# Mutating a nanobody against a Frankiaceae plasmid stabilization protein

The target is a plasmid stabilization system protein from Frankiaceae. Its binding site is mostly strands and loops, with a contribution from a helix. The binder is a 118-residue nanobody, numbered sequentially rather than by an antibody scheme. All structures and binding effects here are computed, not measured in a laboratory.

Target sequence: MARYTIRWVTYAEQQRDTLPSESRHDLEALLNRLINDPRRQGTYDKRTELWRTVFGYGLLTYSIEDRWVTITVLRATWIG

Starting nanobody: QVQLVEYGGGSVQAGGYLRLSCVASGSVDSIEVAGWYRQAPGKERELVASILSSGRTRYADSVKGRFTISRDNAKNTVYLQMNSLKPEDTAVYYCAAIIAGNSLSLYWGQGTQVTVSS

At the start, the nanobody's CDR3 lies against target R52, T53, V54, G58, L59 and I79. CDR1 meets target V54, Y57 and I79, CDR2 reaches G56, Y57 and E22, and the framework touches I79 and G80. Each design mutates the template, meaning the best nanobody so far, and is compared with it.

## V33→W and I98→L

Problem: State whether V33→W with I98→L is predicted to be favourable for binding.

Solution: Strongly unfavourable. In the template, V33 in CDR1 packs against target Y57 and I79, and I98 in CDR3 against G58, L59 and I79. The mutant cannot be placed reliably. Bulky tryptophan may crowd this hydrophobic patch, though leucine's different branching could also matter.

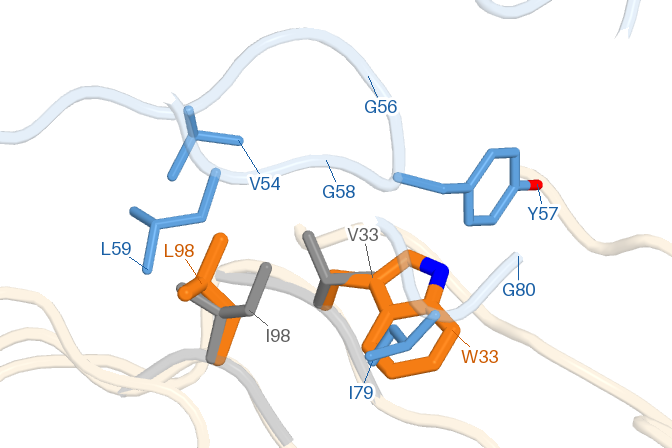
V33→W and I98→L, laid onto the template's pose near target Y57, L59 and I79, with old side chains gray, new ones orange and target residues blue. The close-ups each come from a single predicted structure, whose polar contacts are dashed; the text counts only contacts that most of the models share.

## L52→F and L104→T

Problem: Suppose someone swaps in L52→F and L104→T. Is an upgrade in binding expected?

Solution: No, a large downgrade. L52 in CDR2 rests on target G56 and Y57. L104 in CDR3 covers target R52, T53, V54 and L59 and makes a backbone hydrogen bond to R52. No dependable pose emerges. Short, polar threonine may leave that patch underfilled, but the mutations cannot be separated.

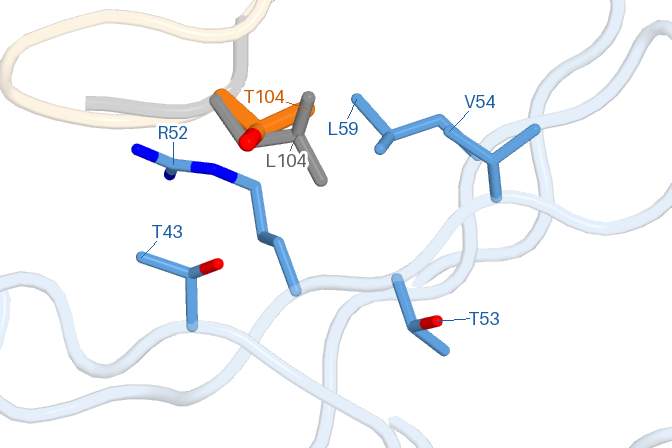
L104→T, laid onto the template's pose beside target R52, V54 and L59.

## A97→G and S105→D

Problem: Characterise the predicted binding outcome of A97→G with S105→D, both in CDR3.

Solution: Essentially unchanged binding. Position 97 only grazes target I79 either way. Aspartate turns the hydrogen bond from S105 to target R52 into a salt bridge, whose attraction may be offset by the cost of shedding water.

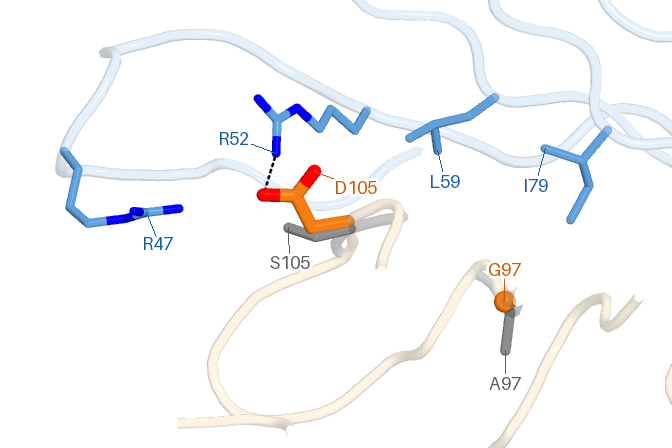
S105→D and A97→G with target R52 and I79.

## G35→M and S103→D

Problem: Report the expected binding outcome of G35→M with S103→D.

Solution: Likely much impaired relative to the template. G35 in CDR1 skims target I79, and S103 in CDR3 skims D45 and R52. The mutant's pose is uncertain. Methionine may lack room, or aspartate may repel target D45.

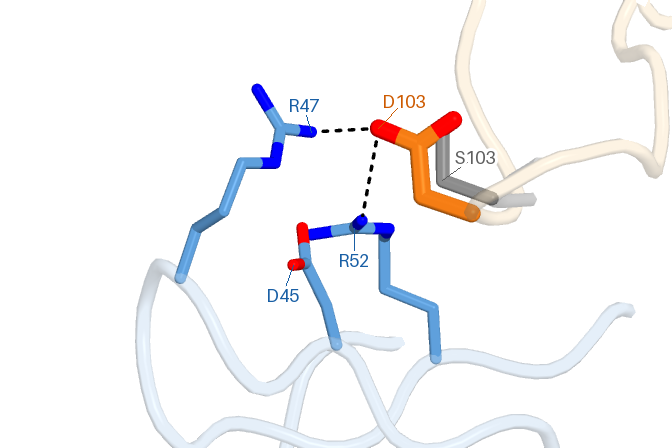
S103→D near target D45, R47 and R52.

## L52→P

Problem: True or false: L52→P boosts predicted affinity.

Solution: False; it stays about level. Proline keeps the contact with target Y57 but gives up G56, while framework Y37 shifts its hydrogen bond from the backbone of target I79 to that of G80. Leucine's full reach seems dispensable here.

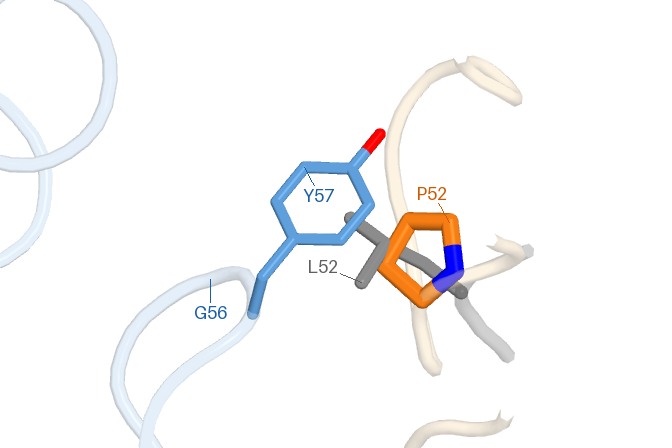
L52→P beside target G56 and Y57.

## R58→N and I98→M

Problem: State whether R58→N with I98→M is expected to favour binding.

Solution: Unfavourable. R58 in CDR2 lightly touches target P20, Y57 and G80, while I98 sits on G58, L59 and I79. With no trustworthy pose, either the lost charge or methionine's greater flexibility could be responsible.

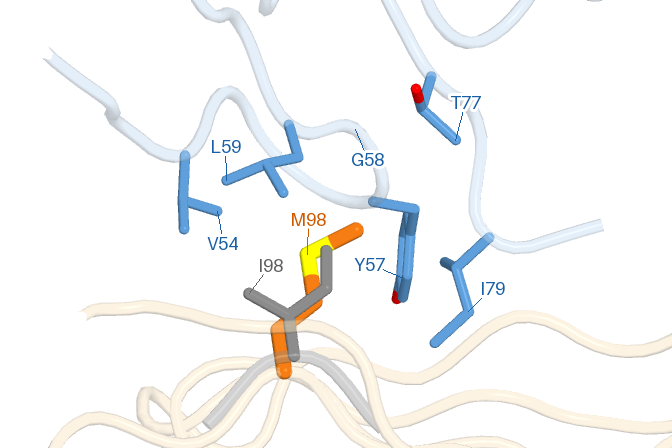
I98→M near target G58, L59 and I79.

## L104→Q and S105→A

Problem: Would swapping in L104→Q and S105→A upgrade predicted binding?

Solution: No, a downgrade. Glutamine still leans on target R52 but loses the backbone bond and the packing on T53, V54 and L59. Alanine cannot make serine's hydrogen bond to R52. A polar amide probably suits this largely nonpolar patch poorly, although both losses may count.

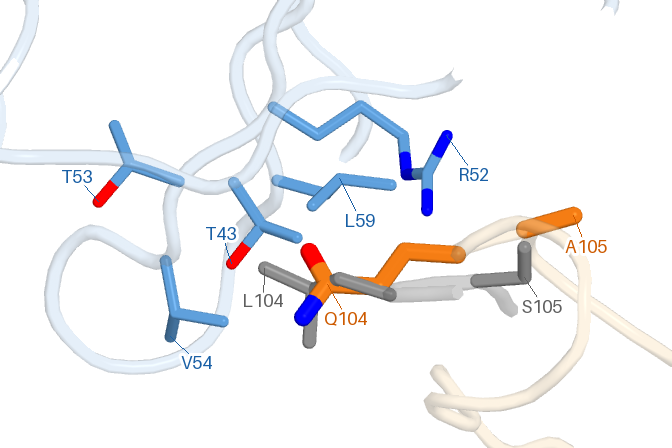
L104→Q and S105→A with target R52, T53, V54 and L59.

## L106→F

Problem: Characterise the modelled binding outcome of L106→F.

Solution: Improved binding, so this design becomes the template. Leucine at this CDR3 position packs on target I79; phenylalanine also reaches W78, plausibly burying more hydrophobic surface with its broad ring. The binder's Y37 moves its hydrogen bond from target I79 to G80.

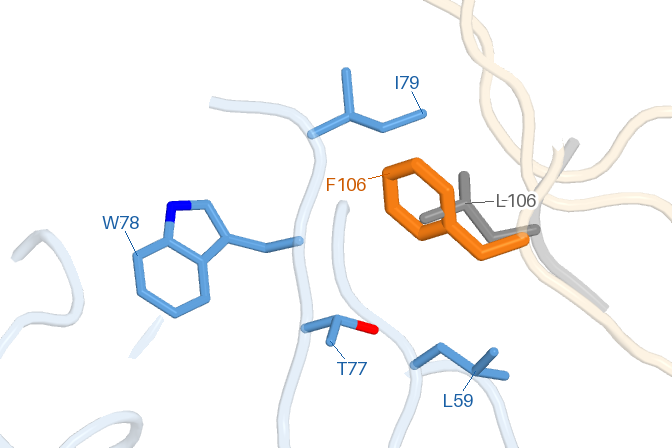
L106→F beside target W78 and I79.

## L52→H and T57→M

Problem: Report the expected binding outcome of L52→H with T57→M, both in CDR2.

Solution: Likely comparable to the template. Histidine keeps leucine's contact with target Y57 and adds packing and a hydrogen bond at the G56 backbone. Binder position 57 stays marginal to target Y57. The new bond may simply replace one to water.

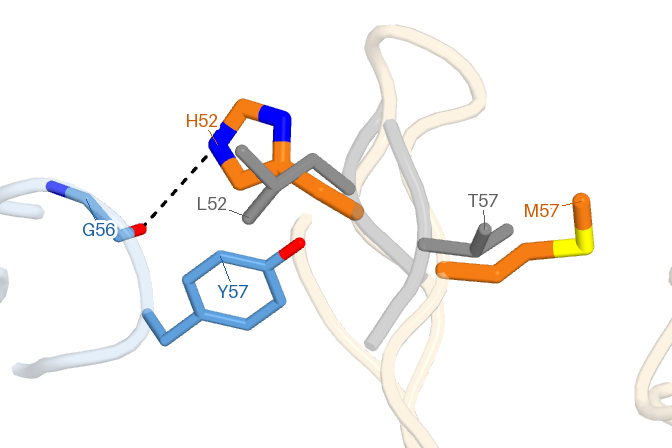
L52→H and T57→M near target G56 and Y57.

## G35→V

Problem: True or false: G35→V raises predicted affinity.

Solution: False; it falls sharply. Valine packs on target I79, which glycine only brushes. Binder I98 also gains contact with I79, and S50 hydrogen-bonds to target Y57. However, the Y37 bond returns from target G80 to I79, and binder R56 loses its salt bridge to target E22. The added side chain seems to unsettle the surrounding fit.

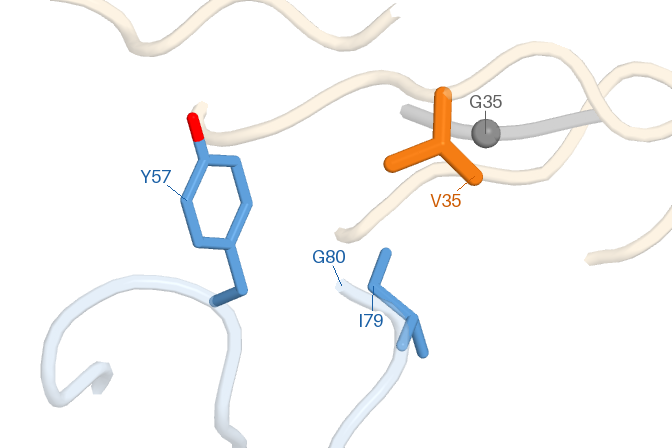
G35→V with target Y57, I79 and G80.

## E32→G and L104→F

Problem: State whether E32→G with L104→F is favourable for predicted binding.

Solution: Strongly unfavourable. E32 in CDR1 and L104 both pack on target V54, and the mutant finds no convincing pose. Glycine removes a side chain, while phenylalanine may be the wrong shape for leucine's place; either could do the damage.

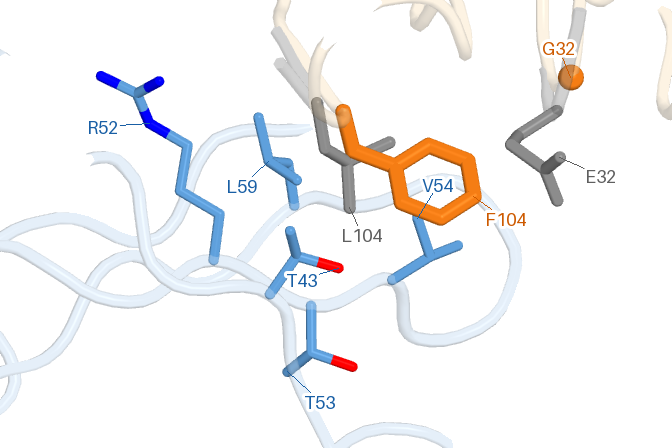
L104→F and E32→G near target R52, V54 and L59.

## T57→R and L104→A

Problem: Suppose someone swaps in T57→R and L104→A. Is better binding expected?

Solution: No, a large downgrade. Binder position 57 still scarcely meets target Y57. Alanine retains the backbone bond to target R52 but loses all of leucine's packing. That loss is the likelier cause, despite binder I98 gaining contact with target I79.

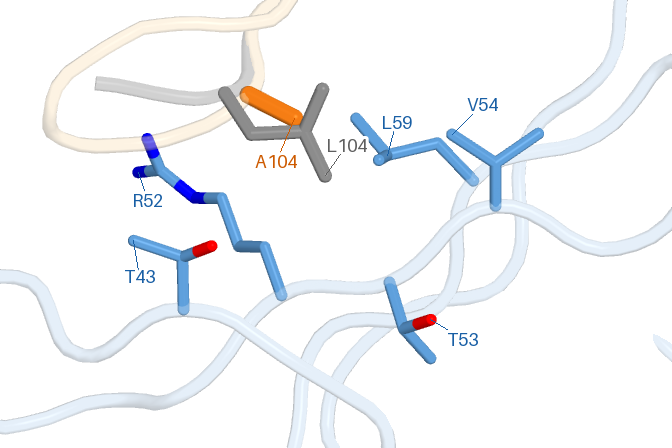
L104→A facing target R52, T53, V54 and L59.

## E32→K and S103→I

Problem: Characterise the predicted binding outcome of E32→K with S103→I.

Solution: Improved binding, and both mutations enter the template. Lysine packs on target V54 as glutamate does, so the contacts do not reveal what the charge reversal contributes. Isoleucine packs against target D45, which serine hardly reaches. That added surface may help, but neither mutation is tested alone.

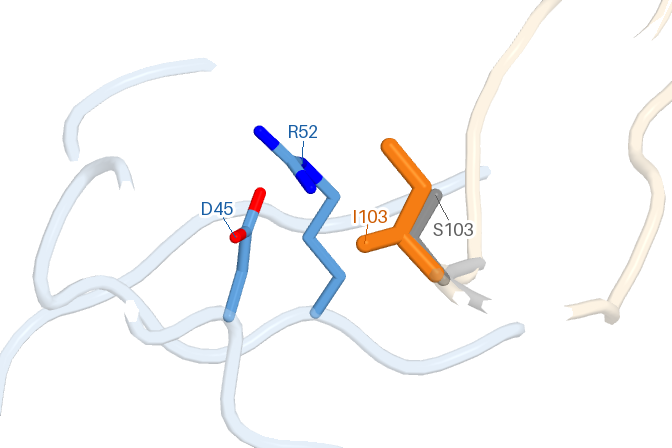
S103→I beside target D45 and R52.

## G35→S and L52→I

Problem: Report the expected binding outcome of G35→S with L52→I.

Solution: Likely much impaired. Serine makes no lasting target contact, while isoleucine keeps target Y57 and adds G80. Binder I98 gains target I79, but the Y37 bond to G80 and the I103 contact with D45 disappear. Given the valine result, position 35 is the stronger suspect.

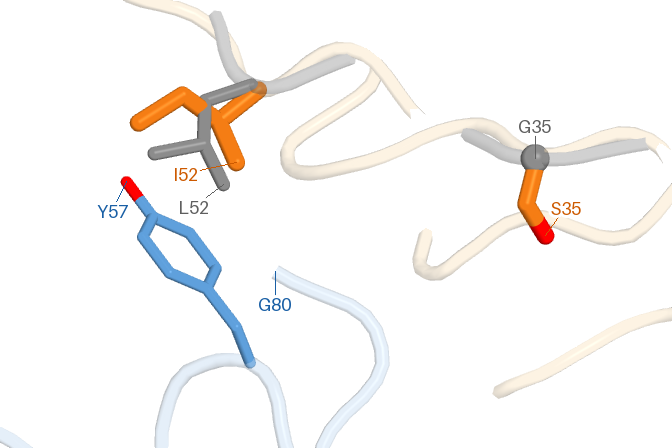
L52→I and G35→S near target Y57 and G80, with the old binder laid onto the new pose.

## R58→E

Problem: True or false: R58→E increases modelled affinity.

Solution: False; it goes down. In this template, binder R58 packs on target E22 and Y57 and forms a salt bridge with E22. Glutamate keeps only Y57. The R56 bridge to E22 and the L104 backbone bond to target R52 also vanish. Target E22 appears to prefer a positive neighbour.

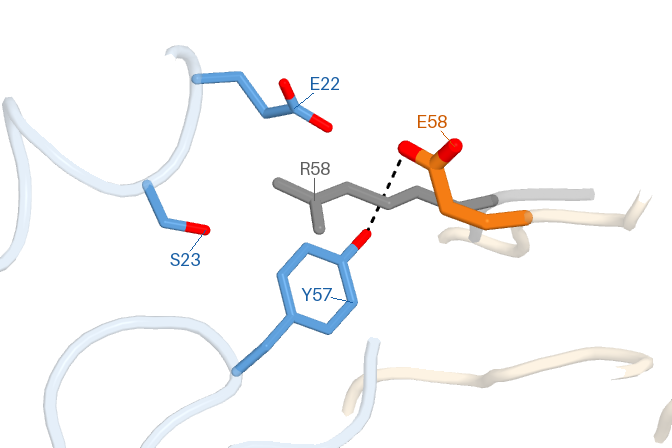
R58→E with target E22, S23 and Y57.

## F106→L

Problem: State whether the reversion F106→L is predicted to favour binding.

Solution: Unfavourable. Both residues pack on target I79 in these models, and binder I98 even gains contact there. The contacts do not explain the drop, but it agrees with the earlier preference for phenylalanine.

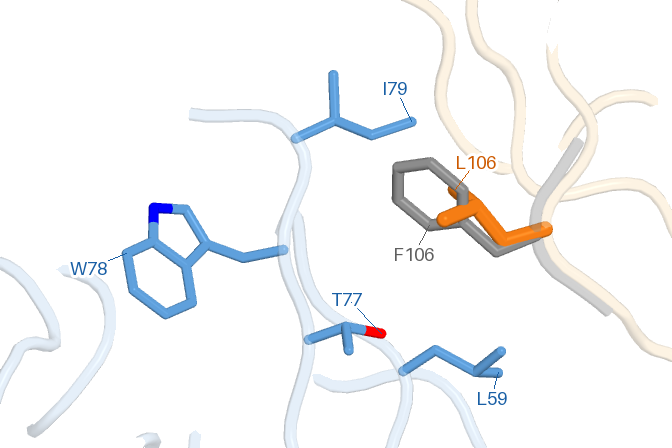
F106→L near target W78 and I79.

## A100→K and S105→Y

Problem: Would A100→K with S105→Y, both in CDR3, be an upgrade for predicted binding?

Solution: Yes, an upgrade, and both join the template. Lysine reaches target T43, where alanine has no stable contact. Tyrosine packs on target R52, whereas serine in this template only skims L59. Binder L104 gains T43 too. An aromatic ring can pair well with arginine, though credit belongs to the mutations jointly.

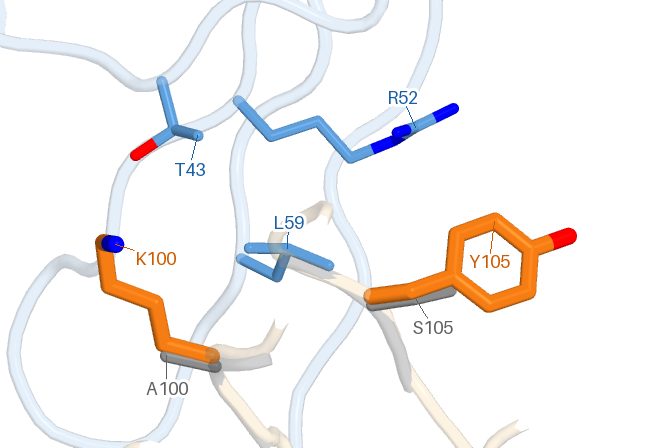
S105→Y and A100→K with target T43, R52 and L59.

## G35→T and A97→S

Problem: Characterise the computed binding outcome of G35→T with A97→S.

Solution: Impaired binding. Unlike glycine, threonine packs on target I79 and hydrogen-bonds to its backbone, while position 97 stays peripheral. As with valine, binder I98 gains I79 and the Y37 bond moves from target G80 to I79. Again, a side chain at 35 may disturb more than it adds.

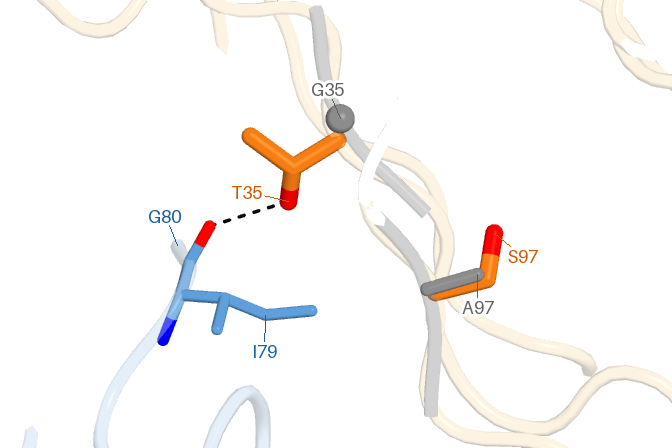
G35→T and A97→S beside target I79 and G80.

## The best design

The best design carries E32→K, A100→K, S103→I, S105→Y and L106→F. It is predicted to bind far better than the starting nanobody, with a confidently modelled interface.

Final sequence: QVQLVEYGGGSVQAGGYLRLSCVASGSVDSIKVAGWYRQAPGKERELVASILSSGRTRYADSVKGRFTISRDNAKNTVYLQMNSLKPEDTAVYYCAAIIKGNILYFYWGQGTQVTVSS

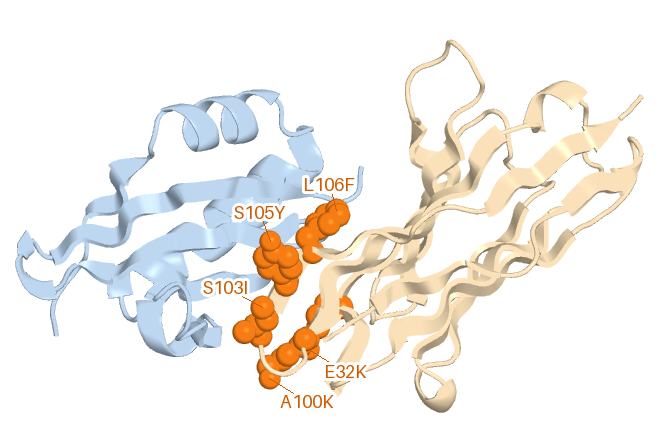
The final complex, with the target pale blue, the binder pale orange and side chains that differ from the start as orange spheres.

## What this target wants

The predictions favour a hydrophobic centre. Binder L104 covers target T43, R52, T53, V54 and L59, and F106 meets W78 and I79. V33 lies on target Y57 and I79, and I98 on G58 and L59. Framework Y37 and L47 hold the target's end at I79 and G80.

Around that centre, the models favour positive R58 opposite target E22, and longer side chains that add packing. K32 on V54 with I103 on D45 is one supported pair; K100 on T43 with Y105 on R52 is the other. Binder position 52, against target Y57, tolerates proline or histidine without predicted gain.

The predictions argue against any side chain at binder position 35, a negative charge at 58, and leucine in place of F106. Every design replacing L104, V33 or I98 also fares worse, though always alongside another mutation. An extra hydrogen bond or salt bridge does not by itself ensure better predicted binding.